# Designing a minibinder for a DUF86 domain-containing protein

The target is a DUF86 domain-containing protein from Gammaproteobacteria.

Target sequence: MTELQRRLQQAPWSRFEQRAAERTLQVLIESCIGLAKHWAKKETGMASNEALTAFNRLVEKGVIDKSTPWRKVIGLRNALVHDYLEVDPVIVHDVIAPDYHQALIEFARSGIKALG

Starting binder sequence: MSRREREIRLRFIRQLKRLPRIAIDLADFMLAHQFDYIEDAPPDRRALARRIAEEESEEYREARRELIERLRALEEIEKALRRALR

In silico complex, binder last:
Amino acid sequence: MTELQRRLQQAPWSRFEQRAAERTLQVLIESCIGLAKHWAKKETGMASNEALTAFNRLVEKGVIDKSTPWRKVIGLRNALVHDYLEVDPVIVHDVIAPDYHQALIEFARSGIKALG
Amino acid sequence: MSRREREIRLRFIRQLKRLPRIAIDLADFMLAHQFDYIEDAPPDRRALARRIAEEESEEYREARRELIERLRALEEIEKALRRALR
């Protein structure tokens, strides 16, 4: 565990930001999944019952690339939905780092434009 | 809290607050489009599809409201940290 991880886990103010980050990620990912299902239906004419199916259809159509690990993103949402499953603060911090959250932002904006 | 700890916290908040803004915009988009595909359902399933859309819309509204409140709180903390670091 890095020094930053340790500080994030121990500080009361880090707890507040941590919970805000967790809820924000939950909503953002859920909304991206909803967007992906609508977008995949527009592109393929087929409803996607599962989140990963929607993203895979978008990749297959060449609408999005394979670079974003949507399986891991969906797994994070699943962990965040269950209040009793404490999500590792390092994972939450890593997703809000520019590398990962940029992919979520770009997906959301592309989908809004495509469906707009 | 030390100056270094305030700097670390400020960087985290600056990165974090970008996400609620996008999530709010996406929730607004989903709210605007929640009912677009009801007529695509078979006639005997349209009432269910509408109920699901209504339930999901309420979930988006509640989430949106909560994220606005959290964003405002993060902005106040950011403001206080910037003031303390001057």

Every structure and binding effect described here is a computed prediction rather than a measurement.

1. How would glycine in place of Ala63, in the binder's second helix, change engagement with the target? It is predicted to strengthen engagement. Alanine rests against the target's Val27, whereas glycine only grazes Val27 and Arg23. Removing the methyl group may let the helix settle more comfortably, though the contacts alone don't explain the gain. This design becomes the reference, against which new swaps are made and judged.

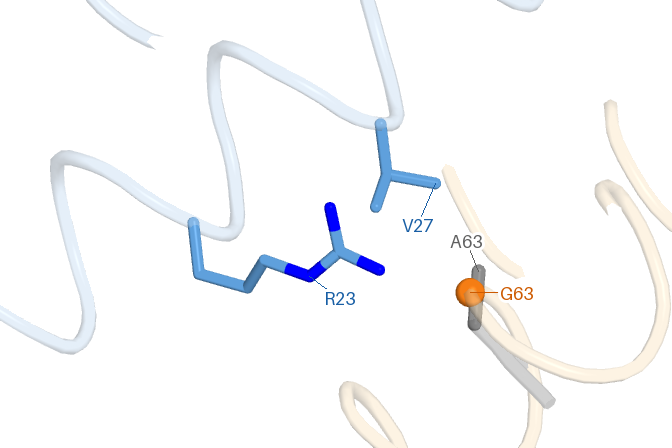
Glycine in place of Ala63 near target Arg23 and Val27, with the old side chain gray, the new one orange and the target's residues blue. Each close-up shows one of several predicted models, with close polar atoms joined by dashes; the text counts only contacts that most of the models share.

2. How do alanine in place of Leu26, in the first helix, and asparagine in place of Arg70, in the second, change affinity? They probably leave it about unchanged. Alanine only skims the patch that leucine covers around the target's Ser31, Leu35 and Ile112. Asparagine keeps the target's Ala20 and trades Arg23 for Phe16. Neither long side chain seems essential, and the reference stands.

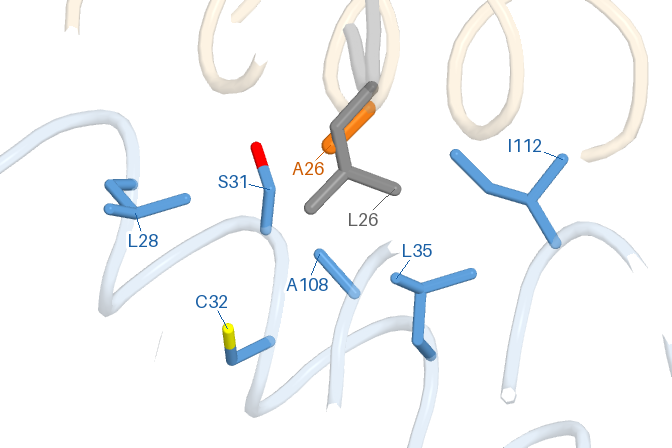
Alanine in place of Leu26, with target Ser31, Cys32, Leu35 and Ile112.

3. What is the consequence of tryptophan in place of Phe29, in the first helix? Binding is predicted to be essentially unaltered. Both rings lie against the target's greasy Leu35, Ile112 and Leu115, and tryptophan exchanges Gly116 for His38. The larger ring fits without an evident benefit, so the swap is not kept.

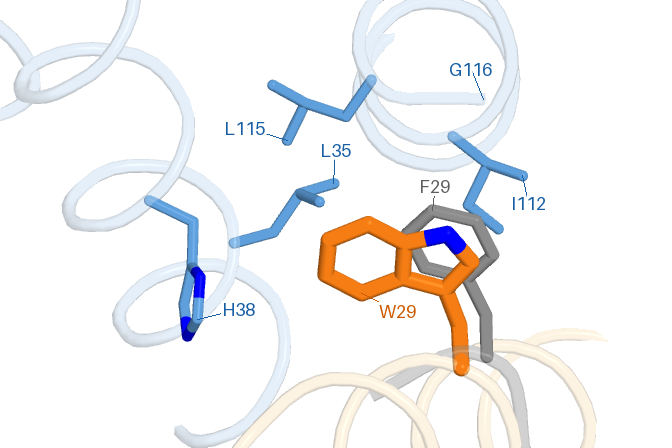
Tryptophan in place of Phe29, with target Leu35, His38, Ile112 and Leu115.

4. Would leucine in place of Arg18, valine in place of Gln34, tyrosine in place of Glu66 and glutamate in place of Ile77 make the binder better? Probably not; it looks worse. In the first helix, Leu18 gains the target's Ile105 while Val34 loses a faint touch on His38. In the second, Tyr66 gives up the salt bridge to the target's Arg23, and Glu77 leaves Phe16 to sit near the like-charged Glu17. Either charge change could be costly, and the set is dropped.

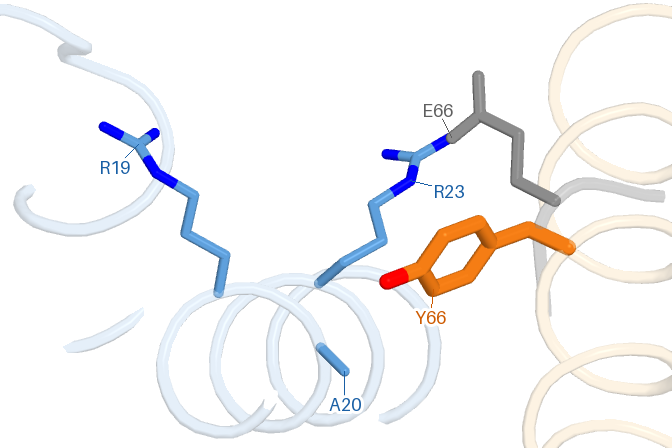
Tyrosine in place of Glu66, with target Arg19, Ala20 and Arg23.

5. How would tyrosine in place of Ala23 and glutamate in place of Leu26, both in the first helix, change engagement? They are predicted to weaken it greatly, leaving no reliable bound arrangement. In the reference, Ala23 meets the target's Leu28, and Leu26 reaches Leu35 and Ile112. A bulky ring may not fit the first site, and a charge may be unwelcome at the second. The pair is discarded.

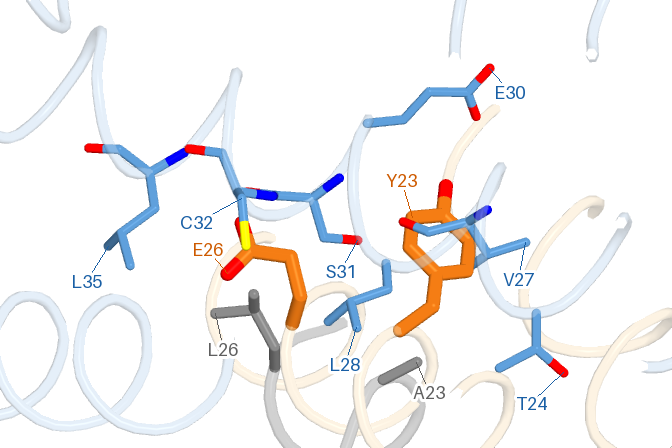
Tyrosine in place of Ala23 and glutamate in place of Leu26, laid onto the earlier design's pose near target Leu28, Ser31 and Leu35.

6. How do tyrosine in place of Arg9, in the first helix, and glutamine in place of Glu66, in the second, change affinity? They probably lower it sharply. Tyr9 hydrogen-bonds to the target's Glu17 and Gln66 still lies against its Arg23, but both salt bridges are gone. Neutral contact appears a poor substitute for charge pairing, although this round cannot say which loss matters more. Neither swap is kept.

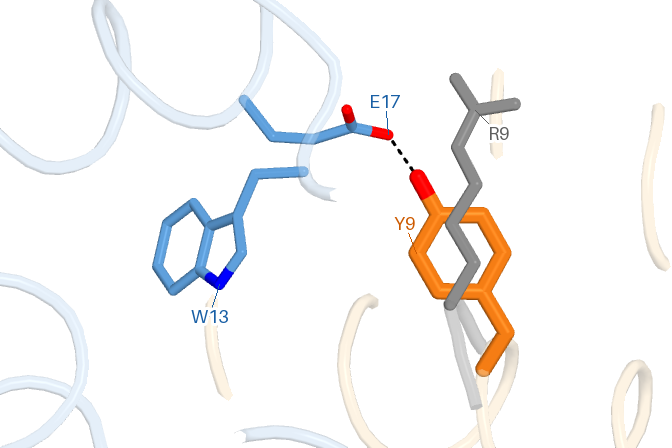
Tyrosine in place of Arg9, with target Trp13 and Glu17.

7. What follows from asparagine in place of Ala23, arginine in place of Phe29, leucine in place of Glu66 and phenylalanine in place of Leu74? Predicted binding is greatly reduced, and the binder cannot be placed with confidence. The first-helix swaps bring polar groups to the target's hydrophobic Leu28 and Leu35. The second-helix swaps remove the charge partner of its Arg23 and add bulk beside Phe16. Any of these could contribute, and all are dropped.

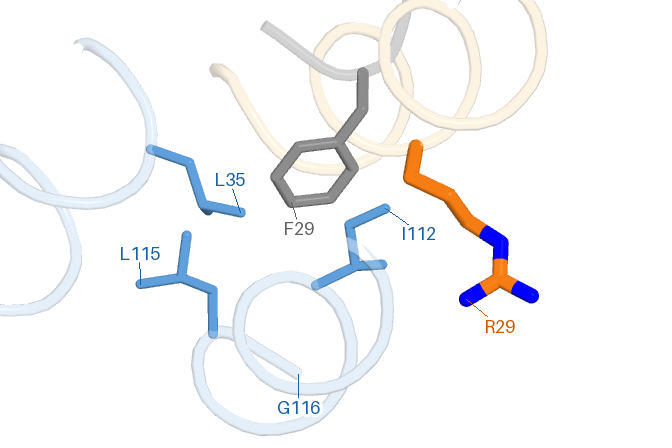
Arginine in place of Phe29, with target Leu35, Ile112 and Leu115.

8. Would leucine in place of Pro20 and asparagine in place of Phe29, both in the first helix, make the binder better? Probably not; it looks unchanged. Leucine meets the target's Thr24 as proline does, while asparagine retains only Ile112 from the ring's contacts. Either the ring is dispensable or leucine, which suits a helix better than proline, offsets its loss. The reference stands.

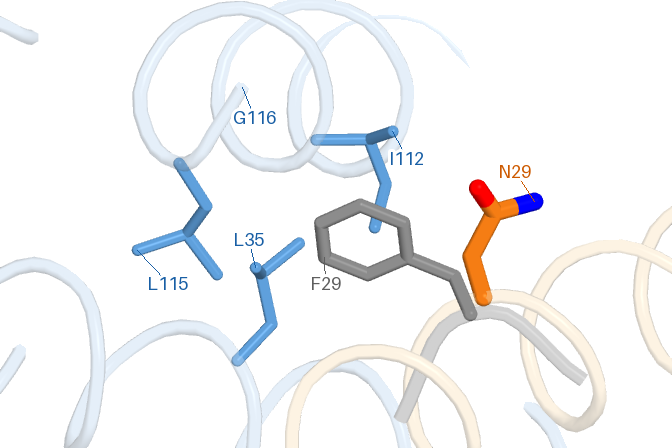
Asparagine in place of Phe29, with target Leu35, Ile112 and Leu115.

9. How would arginine in place of Gln15 and isoleucine in place of Pro20, both in the first helix, change engagement? They are predicted to strengthen it. Arginine lies against the target's His101, which glutamine only brushes. Isoleucine keeps Thr24, and the binder's Leu16 gains the target's Ala20 and Thr24. Longer reach and a more regular helix may both help, but their effects are not separated. The pair enters the reference.

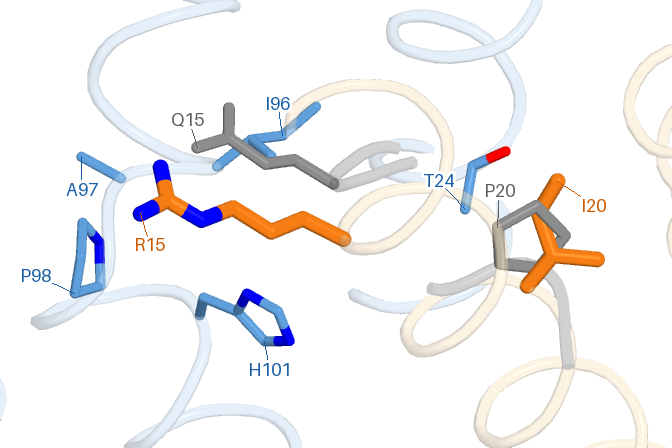
Arginine in place of Gln15 and isoleucine in place of Pro20, with target Thr24, Ile96 and His101.

10. How do serine in place of Leu16, threonine in place of Tyr60, leucine in place of Arg70 and isoleucine in place of Leu74 change affinity? They probably lower it greatly, and no trustworthy complex emerges. In the reference, first-helix Leu16 covers the target's Ala20, Ala21 and Thr24. On the second helix, Tyr60 meets the target's Ser31, while Arg70 and Leu74 meet Phe16. Stripping away leucine's hydrophobic bulk at position 16 is one plausible cause. The set is discarded.

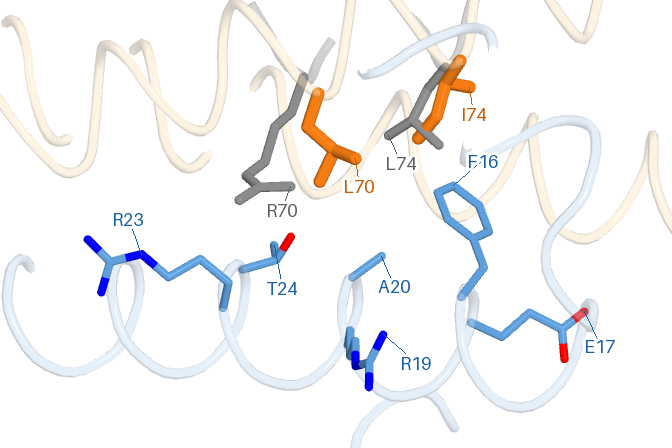
Leucine in place of Arg70 and isoleucine in place of Leu74, with target Phe16, Ala20 and Arg23.

11. What comes of methionine in place of Lys17, aspartate in place of Arg18, alanine in place of Leu26 and tryptophan in place of Phe29, all in the first helix? Predicted binding is enhanced. Position 17 has no lasting target contact either way. Asp18 removes a positive charge from beside the target's Arg109, plausibly easing repulsion. Ala26 draws back from the target's Leu35 and Ile112, while Trp29 covers both and adds His38. The binder's Ile22 also gains the target's Leu28 and Ala108, and its Asp40 forms a salt bridge with Lys41. Ala26 and Trp29 brought no gain in separate earlier rounds, so the benefit may come from their combination or from the other swaps. All four enter the reference.

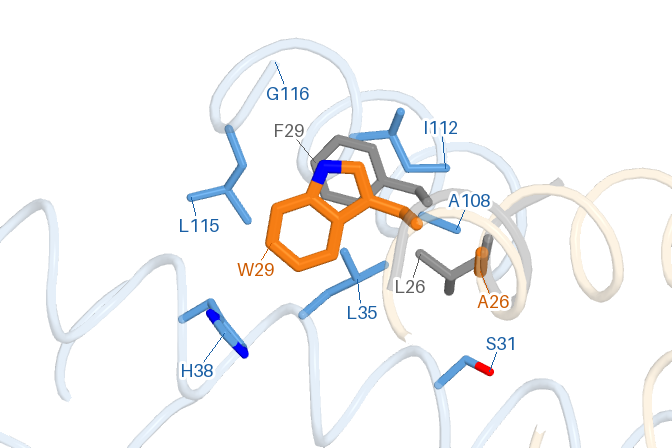
Tryptophan in place of Phe29 and alanine in place of Leu26, with target Ser31, Leu35, His38 and Ile112.

12. Would glutamate in place of Phe35, in the first helix, and glycine in place of Ala73, in the second, make the binder better? Probably not; it looks unchanged. Position 35 stays clear of the target, and glycine gives up alanine's contact with the target's Phe16. That small contact seems expendable. The reference stands.

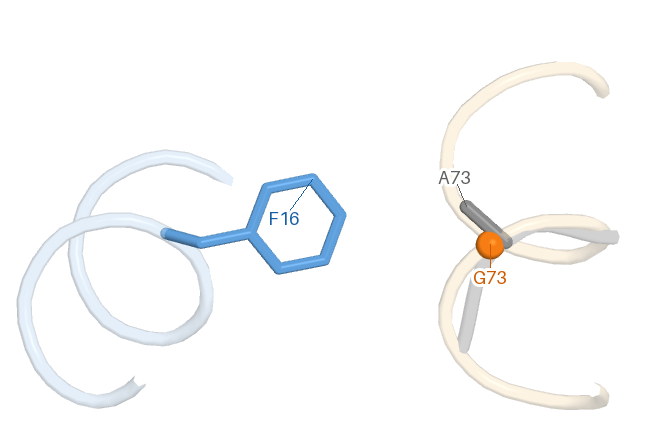
Glycine in place of Ala73, with target Phe16.

13. How would asparagine in place of Arg70, in the second helix, change engagement on its own? It is predicted to leave engagement about unchanged. Both side chains meet the target's Phe16 and Ala20, which suggests that arginine's charge and length add little here. The swap is not kept.

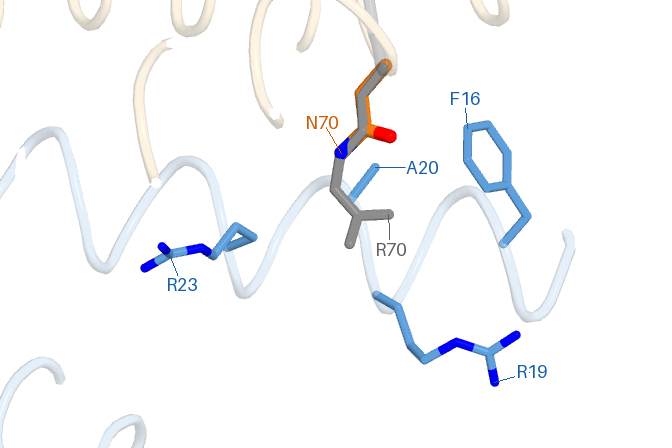
Asparagine in place of Arg70, with target Phe16, Ala20 and Arg23.

14. How does arginine in place of Glu76, in the second helix, change affinity? It probably leaves it about unchanged. Neither side chain holds a contact with the target, so even a charge reversal has little to act on. The reference keeps glutamate.

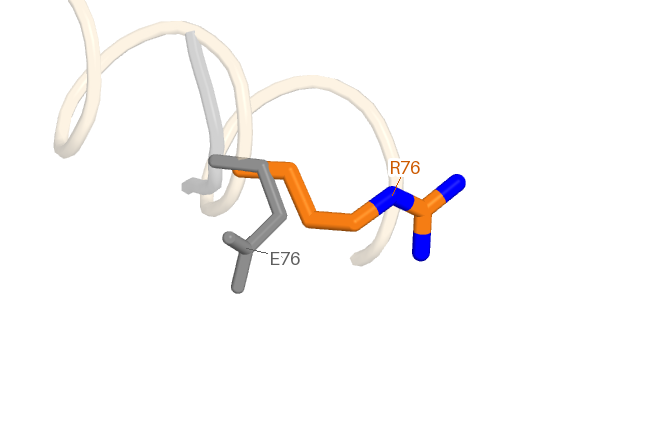
Arginine in place of Glu76, with no target residue close enough to be drawn.

15. What is the consequence of threonine in place of Ile22 and methionine in place of Trp29, both in the first helix? Predicted binding is essentially unaltered. Threonine keeps the target's Ile105 but loses Leu28, Ala108 and Arg109. Methionine still covers Leu35, Ile112 and Leu115. The binder's His33 gains a hydrogen bond to the backbone of the target's Leu115, which may offset the losses. The reference stands.

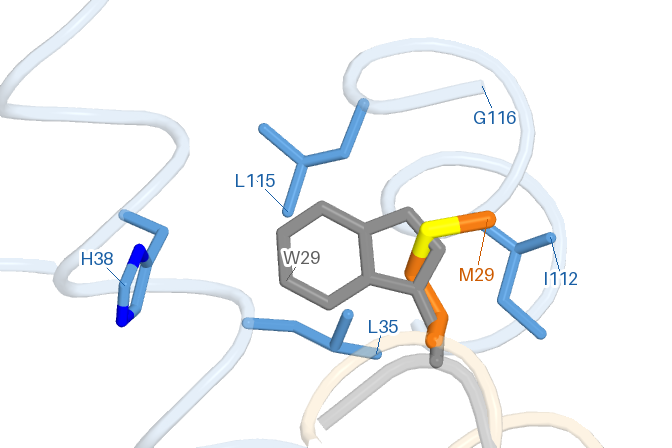
Methionine in place of Trp29, with target Leu35, His38, Ile112 and Leu115.

16. Would glutamate in place of Arg15, leucine in place of Ile20, tyrosine in place of Trp29 and glutamate in place of Arg70 make the binder better? Probably not; it looks worse. In the first helix, Glu15 loses the target's Ile96 and His101, including a backbone hydrogen bond, and Tyr29 loses His38. Leu20 and second-helix Glu70 keep their predecessors' contacts. Position 15 is the most evident suspect, though it is not tested alone. The set is dropped.

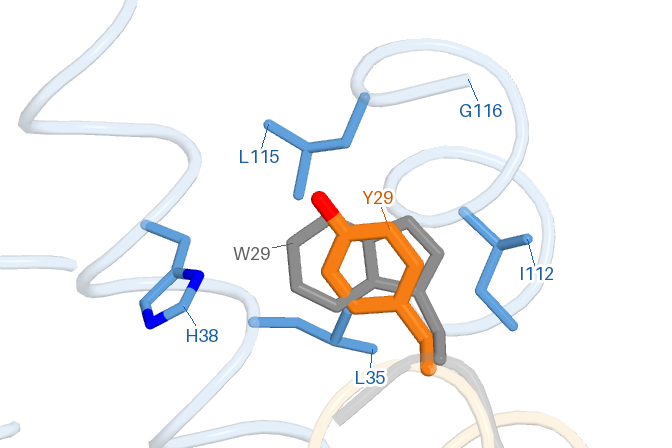
Tyrosine in place of Trp29, with target Leu35, His38, Ile112 and Leu115.

17. How would serine in place of Asp18, phenylalanine in place of both Trp29 and Tyr37, and valine in place of Ala73 change engagement? They are predicted to weaken it. In the first helix, Ser18 removes a negative charge and Phe29 trades the target's His38 for Gly116, while Phe37 keeps His38 and Lys41. Second-helix Val73 still meets the target's Phe16, but the binder's Leu19 slips off Leu28. These modest shifts point to no clear cause, and none of the swaps is kept.

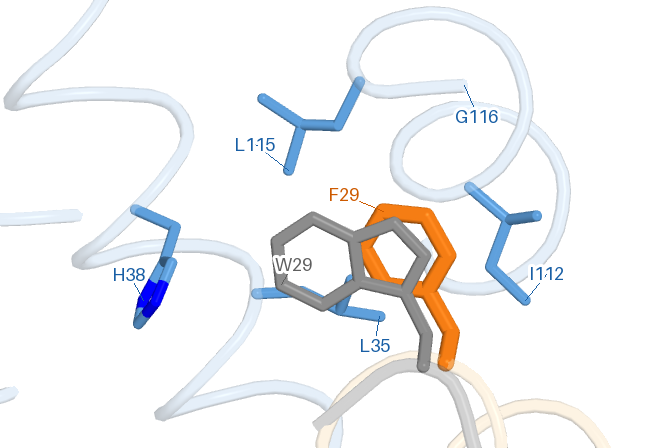
Phenylalanine in place of Trp29, with target Leu35, His38, Ile112 and Leu115.

18. How do threonine in place of Leu19, in the first helix, and lysine in place of Glu66, in the second, change affinity? They probably lower it sharply. Threonine hydrogen-bonds to the target's His101 but abandons the hydrophobic Leu28, Ile96 and Ile105. Lysine turns the salt bridge with the target's Arg23 into a meeting of like charges. Both changes are plausibly harmful, and the pair is discarded.

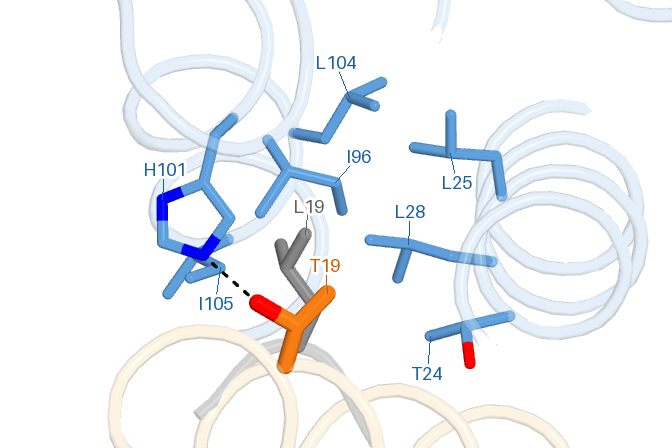
Threonine in place of Leu19, with target Thr24, Leu28, Ile96, His101 and Ile105.

19. What follows from valine in place of Ile20, serine in place of Ala27, arginine in place of Tyr60 and glycine in place of Ala73? Predicted binding is about unaltered. In the first helix, Val20 keeps the target's Thr24 and Ser27 makes only glancing contact. In the second, Arg60 hydrogen-bonds to the target's Ser31 where tyrosine bonds to the backbone of Glu30, and Gly73 eases away from Phe16. These look like roughly even exchanges, so the reference stands.

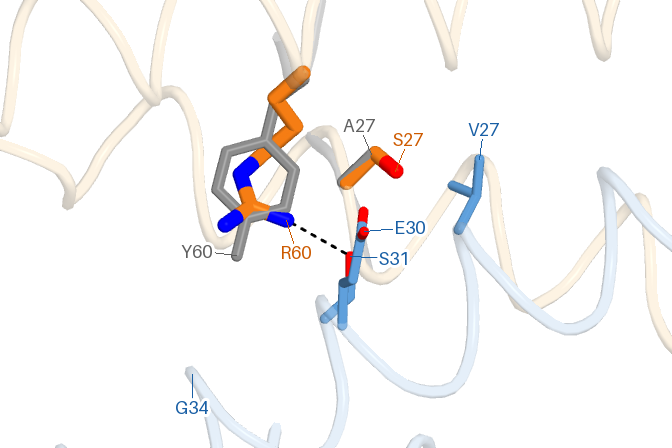
Arginine in place of Tyr60 and serine in place of Ala27, with target Val27, Glu30 and Ser31.

The best design overall is the reference from round 11, predicted to bind far better than the start, with a confidently modelled interface. It carries Arg15, Met17, Asp18, Ile20, Ala26, Trp29 and Gly63.

Final binder sequence: MSRREREIRLRFIRRLMDLIRIAIDAADWMLAHQFDYIEDAPPDRRALARRIAEEESEEYREGRRELIERLRALEEIEKALRRALR

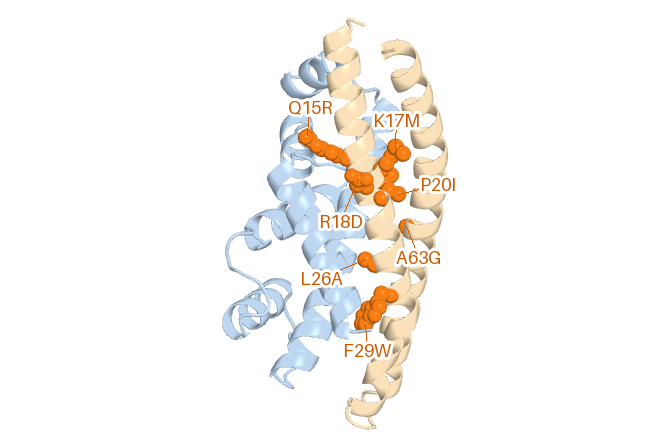
The whole final complex, with the target pale blue, the binder pale orange and the side chains that differ from the start shown as orange spheres.

For this target, the predictions favor a largely hydrophobic stripe along the binder's first helix. Phe12 meets the target's Trp13, His93 and Ile96, Leu16 covers Ala20 and Ala21, and Leu19 reaches Leu28, Ile96 and Ile105. Further along, Trp29 and Met30 cover the target's Leu35 and His38, although position 29 tolerates smaller residues in some combinations. On the second helix, Leu67 meets the target's Thr24 and Val27, and Leu74 and Ile77 meet Phe16.

They also favor complementary charges: binder Arg9 with the target's Glu17, and binder Glu66 with its Arg23. Every variant that replaces Glu66 fares worse, though always alongside other swaps. Arginine at binder position 15, a hydrophobic residue instead of proline at 20, and small residues at 23 and 63 suit the modelled fit. Only glycine at 63 shows a gain on its own, while positions 70, 73 and 76 allow some latitude.

On the evidence of combined swaps, the predictions argue against small polar residues at binder positions 16 and 19, larger side chains at 23, a charge at 26 or 29, and like charges beside the target's Glu17, Arg23 or Arg109.